Reading a nanobody interface with a DsrE/DsrF/DsrH-like protein

The target is a DsrE/DsrF/DsrH-like protein from Actinomycetota: MPRKHLVFFTAADPRTDPGPTWSAYHFAEVAARAGLDAEVRLAGDAVRVAQPDGIADDDRGKELRAKVEAAAGGPFLVSL

The starting binder is a nanobody: EVQLVESGGGLVQAGGSLRLSCVASGITLANNKLAWYRQPPGNERDWVATIFRENTYYADSVKGRFTVSRDNAKNTLYLQMNSLEPEDTATYYCWDVTARIWGQGTLVTVSS

Predicted starting complex, target first:
Amino acid sequence: MPRKHLVFFTAADPRTDPGPTWSAYHFAEVAARAGLDAEVRLAGDAVRVAQPDGIADDDRGKELRAKVEAAAGGPFLVSL
Amino acid sequence: EVQLVESGGGLVQAGGSLRLSCVASGITLANNKLAWYRQPPGNERDWVATIFRENTYYADSVKGRFTVSRDNAKNTLYLQMNSLEPEDTATYYCWDVTARIWGQGTLVTVSS
């Protein structure tokens, strides 16, 4: 059983720089699917993922939006 | 004290079915995000299914064969496993994602 809590942190603005937030969600998903105790923590500008227009409209933003939506079924939590 | 206790594992022939149970005490499961995992012999623990609110989610390898559900009155999480294959042989664990608590595991062996 996992003995530590892995927190994948991001404070990057998903409207202007979606990459770090995508990475936090992606690695949390990978870790959690492998049985590790993973969590995404959103801070600073990264909290904008919850806003209607808070994520970029380009290809990187579309990928982040898909990750954020998929997190509903992911075996990990997203916290602020 | 908070506990999750799995049961229902056993030996079954390929093509058979089993239903696993995970009974919680000390917490209420109804509002929590819950998951089943499995650990094949000699391998890492793998995600199987998640239930949260009215929605269920499955790993590709079990989609269509396994069904996760919850009985709030009995504070119990279930995994119905149909069309079992030898590759489903593993110890199955329940995981309360919200409370971050693992169960003890129940062994499922599928023979060919």

The target site spans two helical patches, around E29 to A34 and A70 to G73, the loop residues R3, H5, G35 to D37 and G74 to F76, and L77 on a strand. Numbering runs sequentially along each chain, with no antibody scheme. Every structure and binding effect here is computed, not measured. Each candidate mutates the best nanobody so far, called the reference, and is compared with it.

If only gains in binding count, does R100Y qualify? R100, in the binder's CDR3, hydrogen-bonds to target H5, rests against it and forms a salt bridge with target D37. It doesn't qualify: predicted binding falls sharply. No reliable pose emerges, so a poor fit for the rigid ring is only a guess.

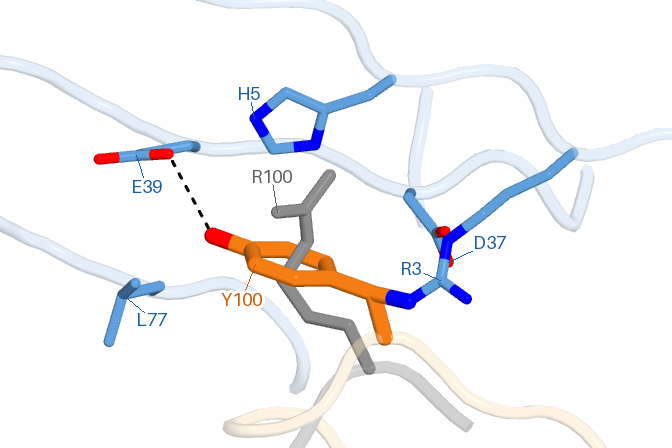
R100Y near target R3, H5, D37, E39 and L77, with the old side chain gray, the new one orange and target residues blue. Here and below, any dashes link polar atoms that lie close in one sampled model; the text follows the consensus of the predictions, so the two can differ.

What do Y57G and R100Y together do to the interaction? Y57, in CDR2, lies against target A72 and G73, while R100 meets target H5 and D37. The pair greatly loosens the modelled interaction, and the pose is again uncertain. R100Y does that alone, so we learn little about glycine at 57.

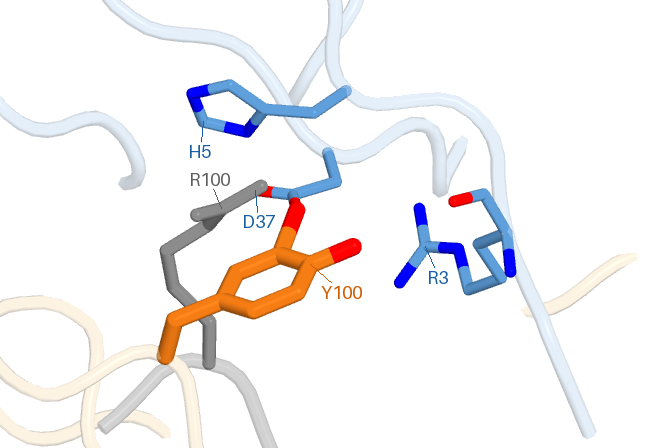
R100Y beside target R3, H5 and D37.

Is W95K tolerated without loss of affinity? W95, in CDR3, leans on target D37. Yes, and predicted affinity even improves, making this the reference. K95 takes over the salt bridge to D37 from R100, and the binder's W102 now meets target G35. Shedding the bulky tryptophan may matter as much as the new charge pair.

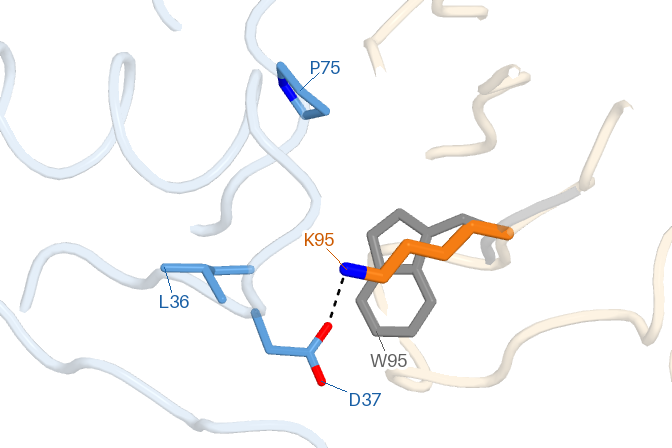
W95K with target L36, D37 and P75.

Do V97A and R100K earn a place by improving binding? V97, in CDR3, sits against target P75, F76 and L77, and R100 contacts target H5 and D37. They don't: computed binding drops steeply, with no dependable pose. Alanine plausibly covers too little of that nonpolar patch, but the two mutations can't be separated.

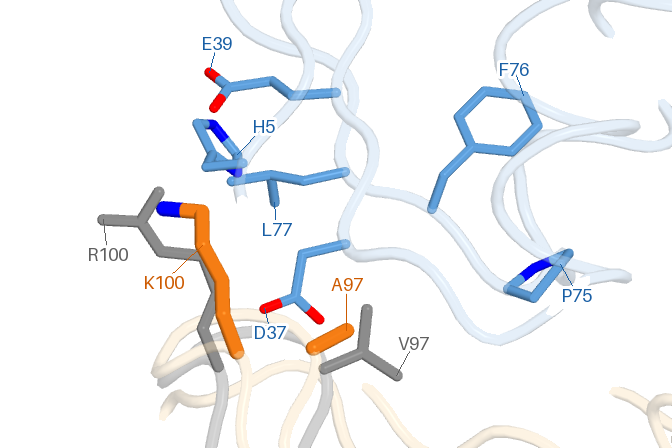
V97A and R100K with target H5, D37, E39, P75, F76 and L77.

How does T98N affect the interaction? T98, also in CDR3, only grazes target L77. The mutation tightens the predicted interaction and joins the reference. N98 sits more firmly against L77, though so small a change in contact hardly explains the gain.

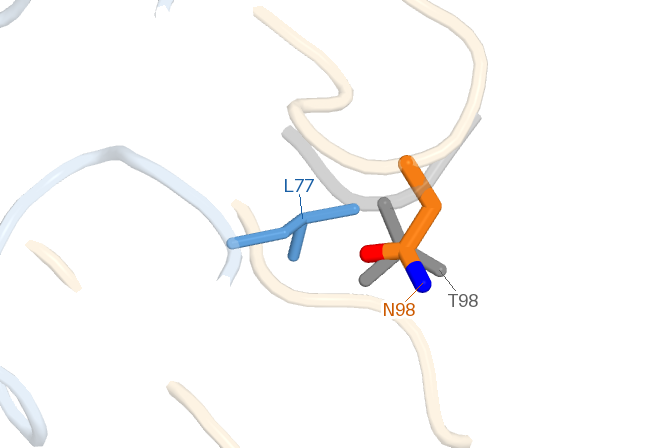
T98N next to target L77.

Can the binder take E54G and keep its affinity? E54, in CDR2, has no lasting contact with the target. Yes, predicted affinity is about the same, and the reference stays. Glycine makes no lasting contact either, so this position seems to lie outside the interface.

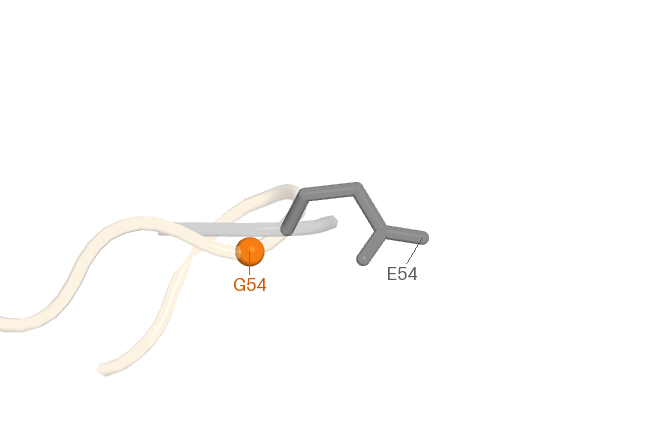
E54G, with no target residue close enough to draw.

Does K95Y make the cut as an improvement? K95 holds the salt bridge to target D37. It doesn't: computed binding is flat, and lysine stays. Y95 merely brushes target R3 and D37, which suggests the salt bridge is dispensable and charge alone doesn't explain lysine's advantage over tryptophan.

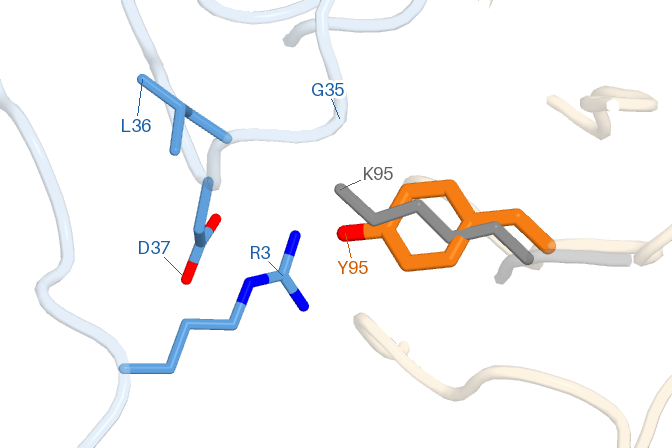
K95Y among target R3, G35, L36 and D37.

What happens to the interaction with Y57R and V97I? Y57 covers target A72 and G73, and V97 covers target P75, F76 and L77. The modelled interaction tightens, and both mutations enter the reference.

R57 forms a salt bridge with target E29, hydrogen-bonds to the backbone of A70 and lies along A70, G73 and G74, although it also nears the target's positive R33. I97 keeps P75 and L77 but leaves F76. The binder's T50 picks up target G74, while it and binder K33 each give up a backbone hydrogen bond, and binder Y37 parts from target P75. Arginine's reach is an appealing explanation, but neither mutation is tested alone.

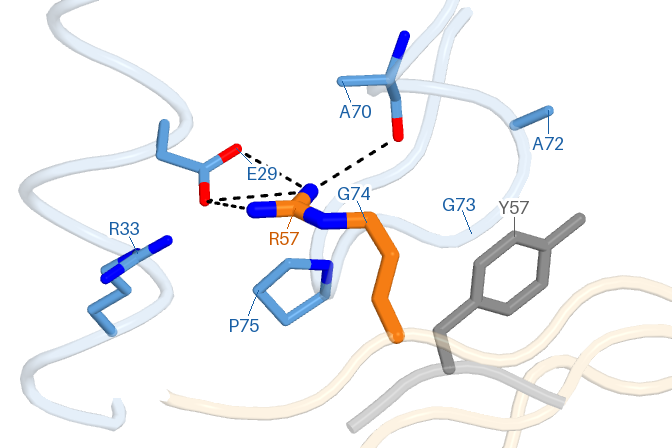
Y57R with target E29, R33, A70, A72, G73, G74 and P75.

Is N98V tolerated? In the current reference, N98 touches target L77 only lightly. Yes, with predicted affinity essentially unchanged, so asparagine stays. Valine is just as loosely engaged, and the binder's K33 gains contacts with target A72 and G74 to no evident benefit. A nonpolar side chain apparently adds little at this edge.

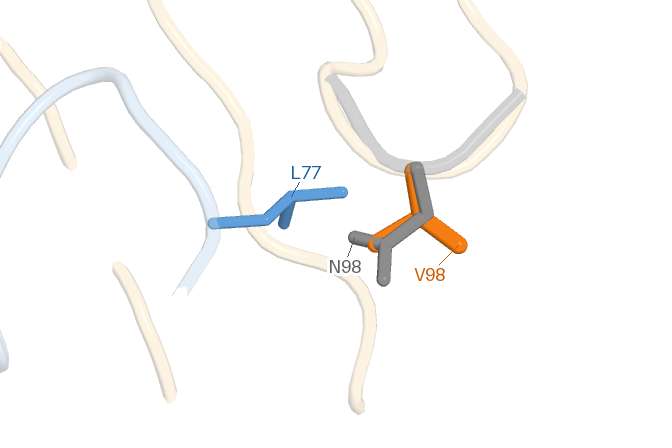
N98V beside target L77.

Does K33I qualify as a gain in binding? The binder's K33, in CDR1, hydrogen-bonds to the backbone of target A71, G74 and F76. It doesn't: predicted binding plunges. I33 finds no stable contact, the pose shifts, and R57 loses target A70 and G73. Backbone carbonyls are often exposed where a helix ends, and lysine's amino group probably caps them, which isoleucine cannot do.

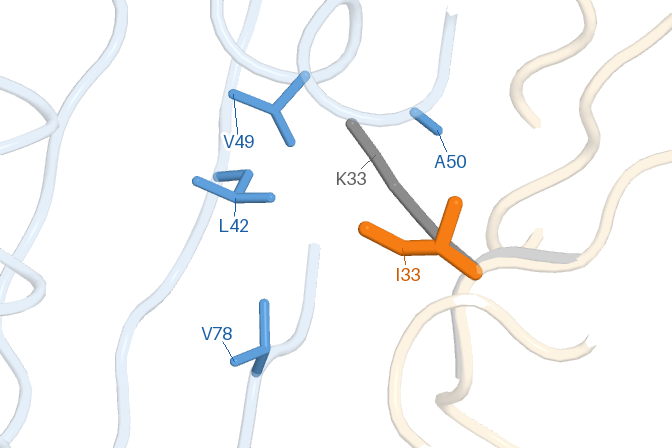
K33I with the old binder laid onto the new pose, showing target L42, V49, A50 and V78.

What does R100A do to the interaction? R100 hydrogen-bonds to target H5 and rests on H5 and D37. Nothing notable: the computed interaction holds, and the reference keeps arginine. A100 scarcely reaches D37, so arginine's contacts seem optional here. The earlier tyrosine result may reflect the ring's shape, or a greater reliance on R100 before the other mutations arrived.

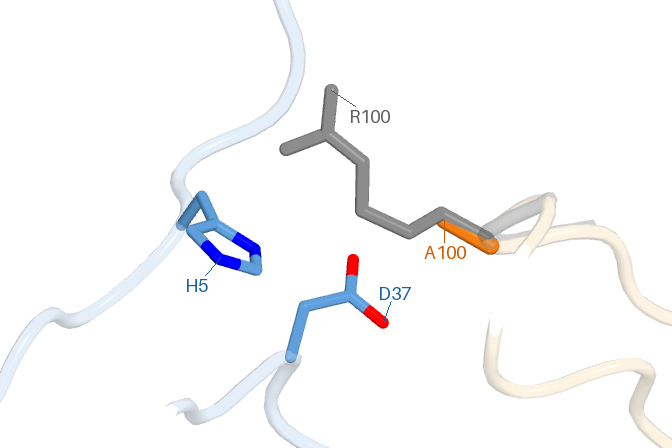
R100A near target H5 and D37.

Is T50M accepted without loss of affinity? T50, in CDR2, sits against target G73 and G74. No, a great deal of predicted affinity is lost. M50 keeps both contacts and adds target P75, but R57 comes off G74. Glycines let a partner approach closely, and a larger side chain may crowd that fit.

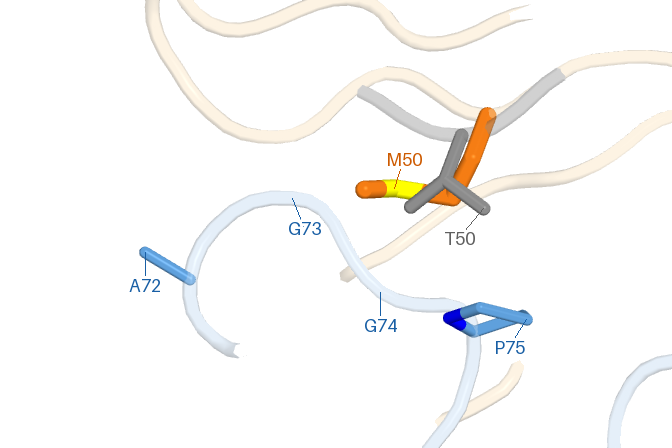
T50M against target A72, G73, G74 and P75.

Is K33G worth keeping for better binding? It removes the lysine that bonds to the backbone of target A71, G74 and F76. It isn't: modelled binding falls a long way. G33 has no lasting target contact, and R57 moves its hydrogen bond from target A70 to G74. Since glycine adds no bulk, the missing lysine bonds are the likely cause.

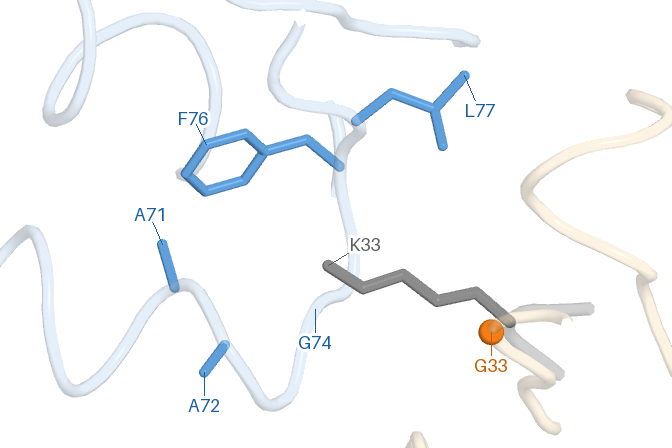
K33G with target A71, A72, G74, F76 and L77.

How does the interaction respond to K33H? The starting point is again lysine bonded to the backbone of target A71, G74 and F76. The predicted interaction loosens greatly. H33 touches target G73 without making those bonds, while T50 loses G73 and R57 loses G74. Histidine can donate a hydrogen bond, but probably lacks lysine's reach and steady positive charge.

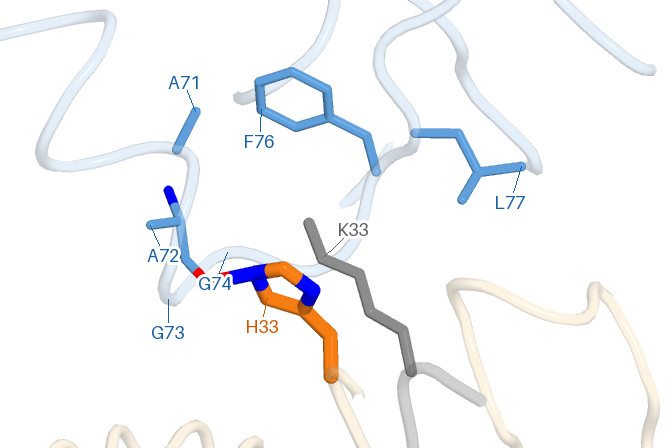
K33H with target A71, A72, G73, G74, F76 and L77.

Are T50D and N55L tolerated together? T50 meets target G73 and G74, and N55, also in CDR2, meets target A72. No, predicted affinity is lost. D50 keeps only G74, L55 spans A72 and G73, and I97 regains target F76, while R57 slips off A70 and G73. A negative charge may sit badly beside backbone carbonyls, though either mutation could be responsible.

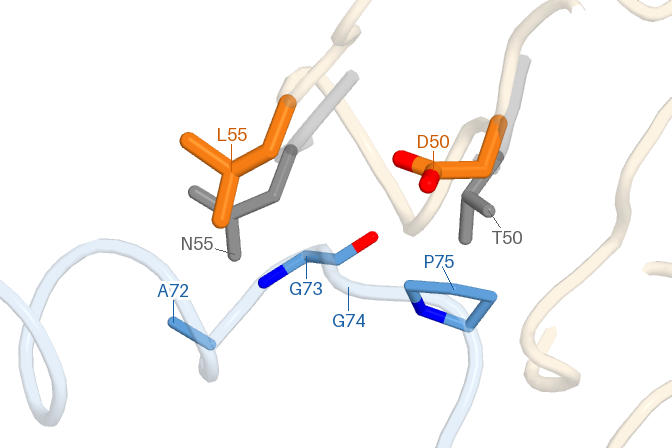
T50D and N55L with target A72, G73, G74 and P75.

Does T50I clear the bar of better binding? Threonine here lies against target G73 and G74. It doesn't: computed binding goes down sharply. Like methionine, I50 adds target P75 while R57 loses G74, and an extra bond from binder K33 to target A72 doesn't compensate. Both results suggest a tight space that suits a small side chain.

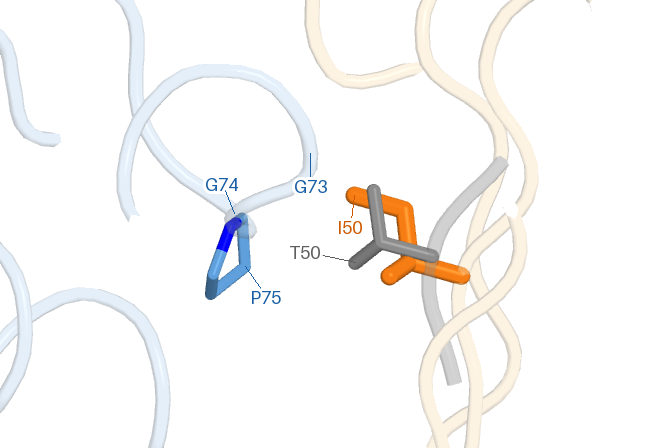
T50I against target G73, G74 and P75.

What do N55T and K95E do to the interaction? N55 rests on target A72, and K95 pairs with target D37. They loosen the modelled interaction considerably. T55 only skims target G73, and E95 pairs with target R3 instead. R100 regains its salt bridge to D37 and binder K33 bonds to target A72, but W102 loses target G35. Placing an acid near D37 may be costly, though N55T could share the blame.

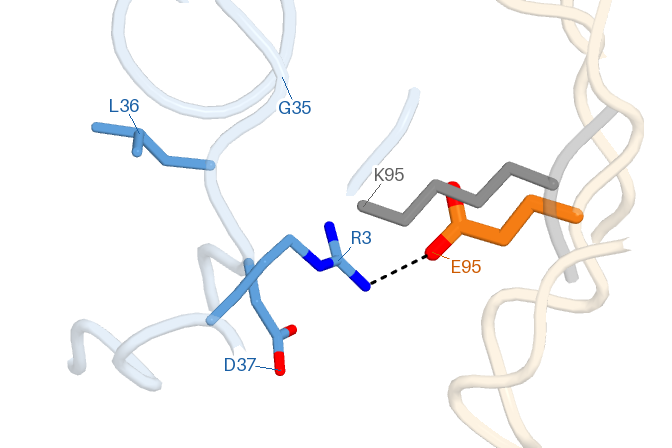
K95E among target R3, G35, L36 and D37.

The best design carries W95K, T98N, Y57R and V97I. It is predicted to bind far better than the starting nanobody, with a confidently modelled interface: EVQLVESGGGLVQAGGSLRLSCVASGITLANNKLAWYRQPPGNERDWVATIFRENTRYADSVKGRFTVSRDNAKNTLYLQMNSLEPEDTATYYCKDINARIWGQGTLVTVSS

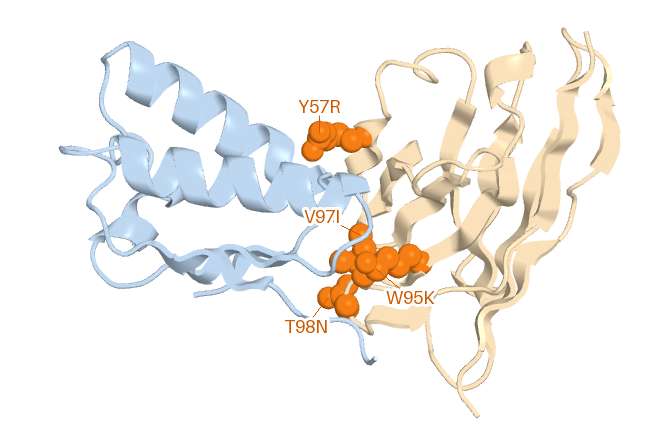
The final complex, with the target pale blue, the binder pale orange and side chains that differ from the start as orange spheres.

The predictions favor a binder that complements this target's exposed backbone. The clearest need is lysine at binder position 33, bonding to target A71, G74 and F76. Position 50 favors a small threonine against target G73 and G74. Arginine at 57, reaching target E29 and A70, does well together with isoleucine at 97 on target P75 and L77. Framework residues Y37 and W47, never mutated here, bond to the backbone of target A32 and R33.

Near target D37, the predictions prefer lysine at 95 to tryptophan, with tyrosine about as good as lysine. Positions 54, 98 and 100 allow some freedom, although asparagine outdoes threonine at 98. They argue against replacing K33, enlarging T50 or putting tyrosine at 100 and, less certainly because these came in pairs, against acids at 50 or 95 and alanine at 97.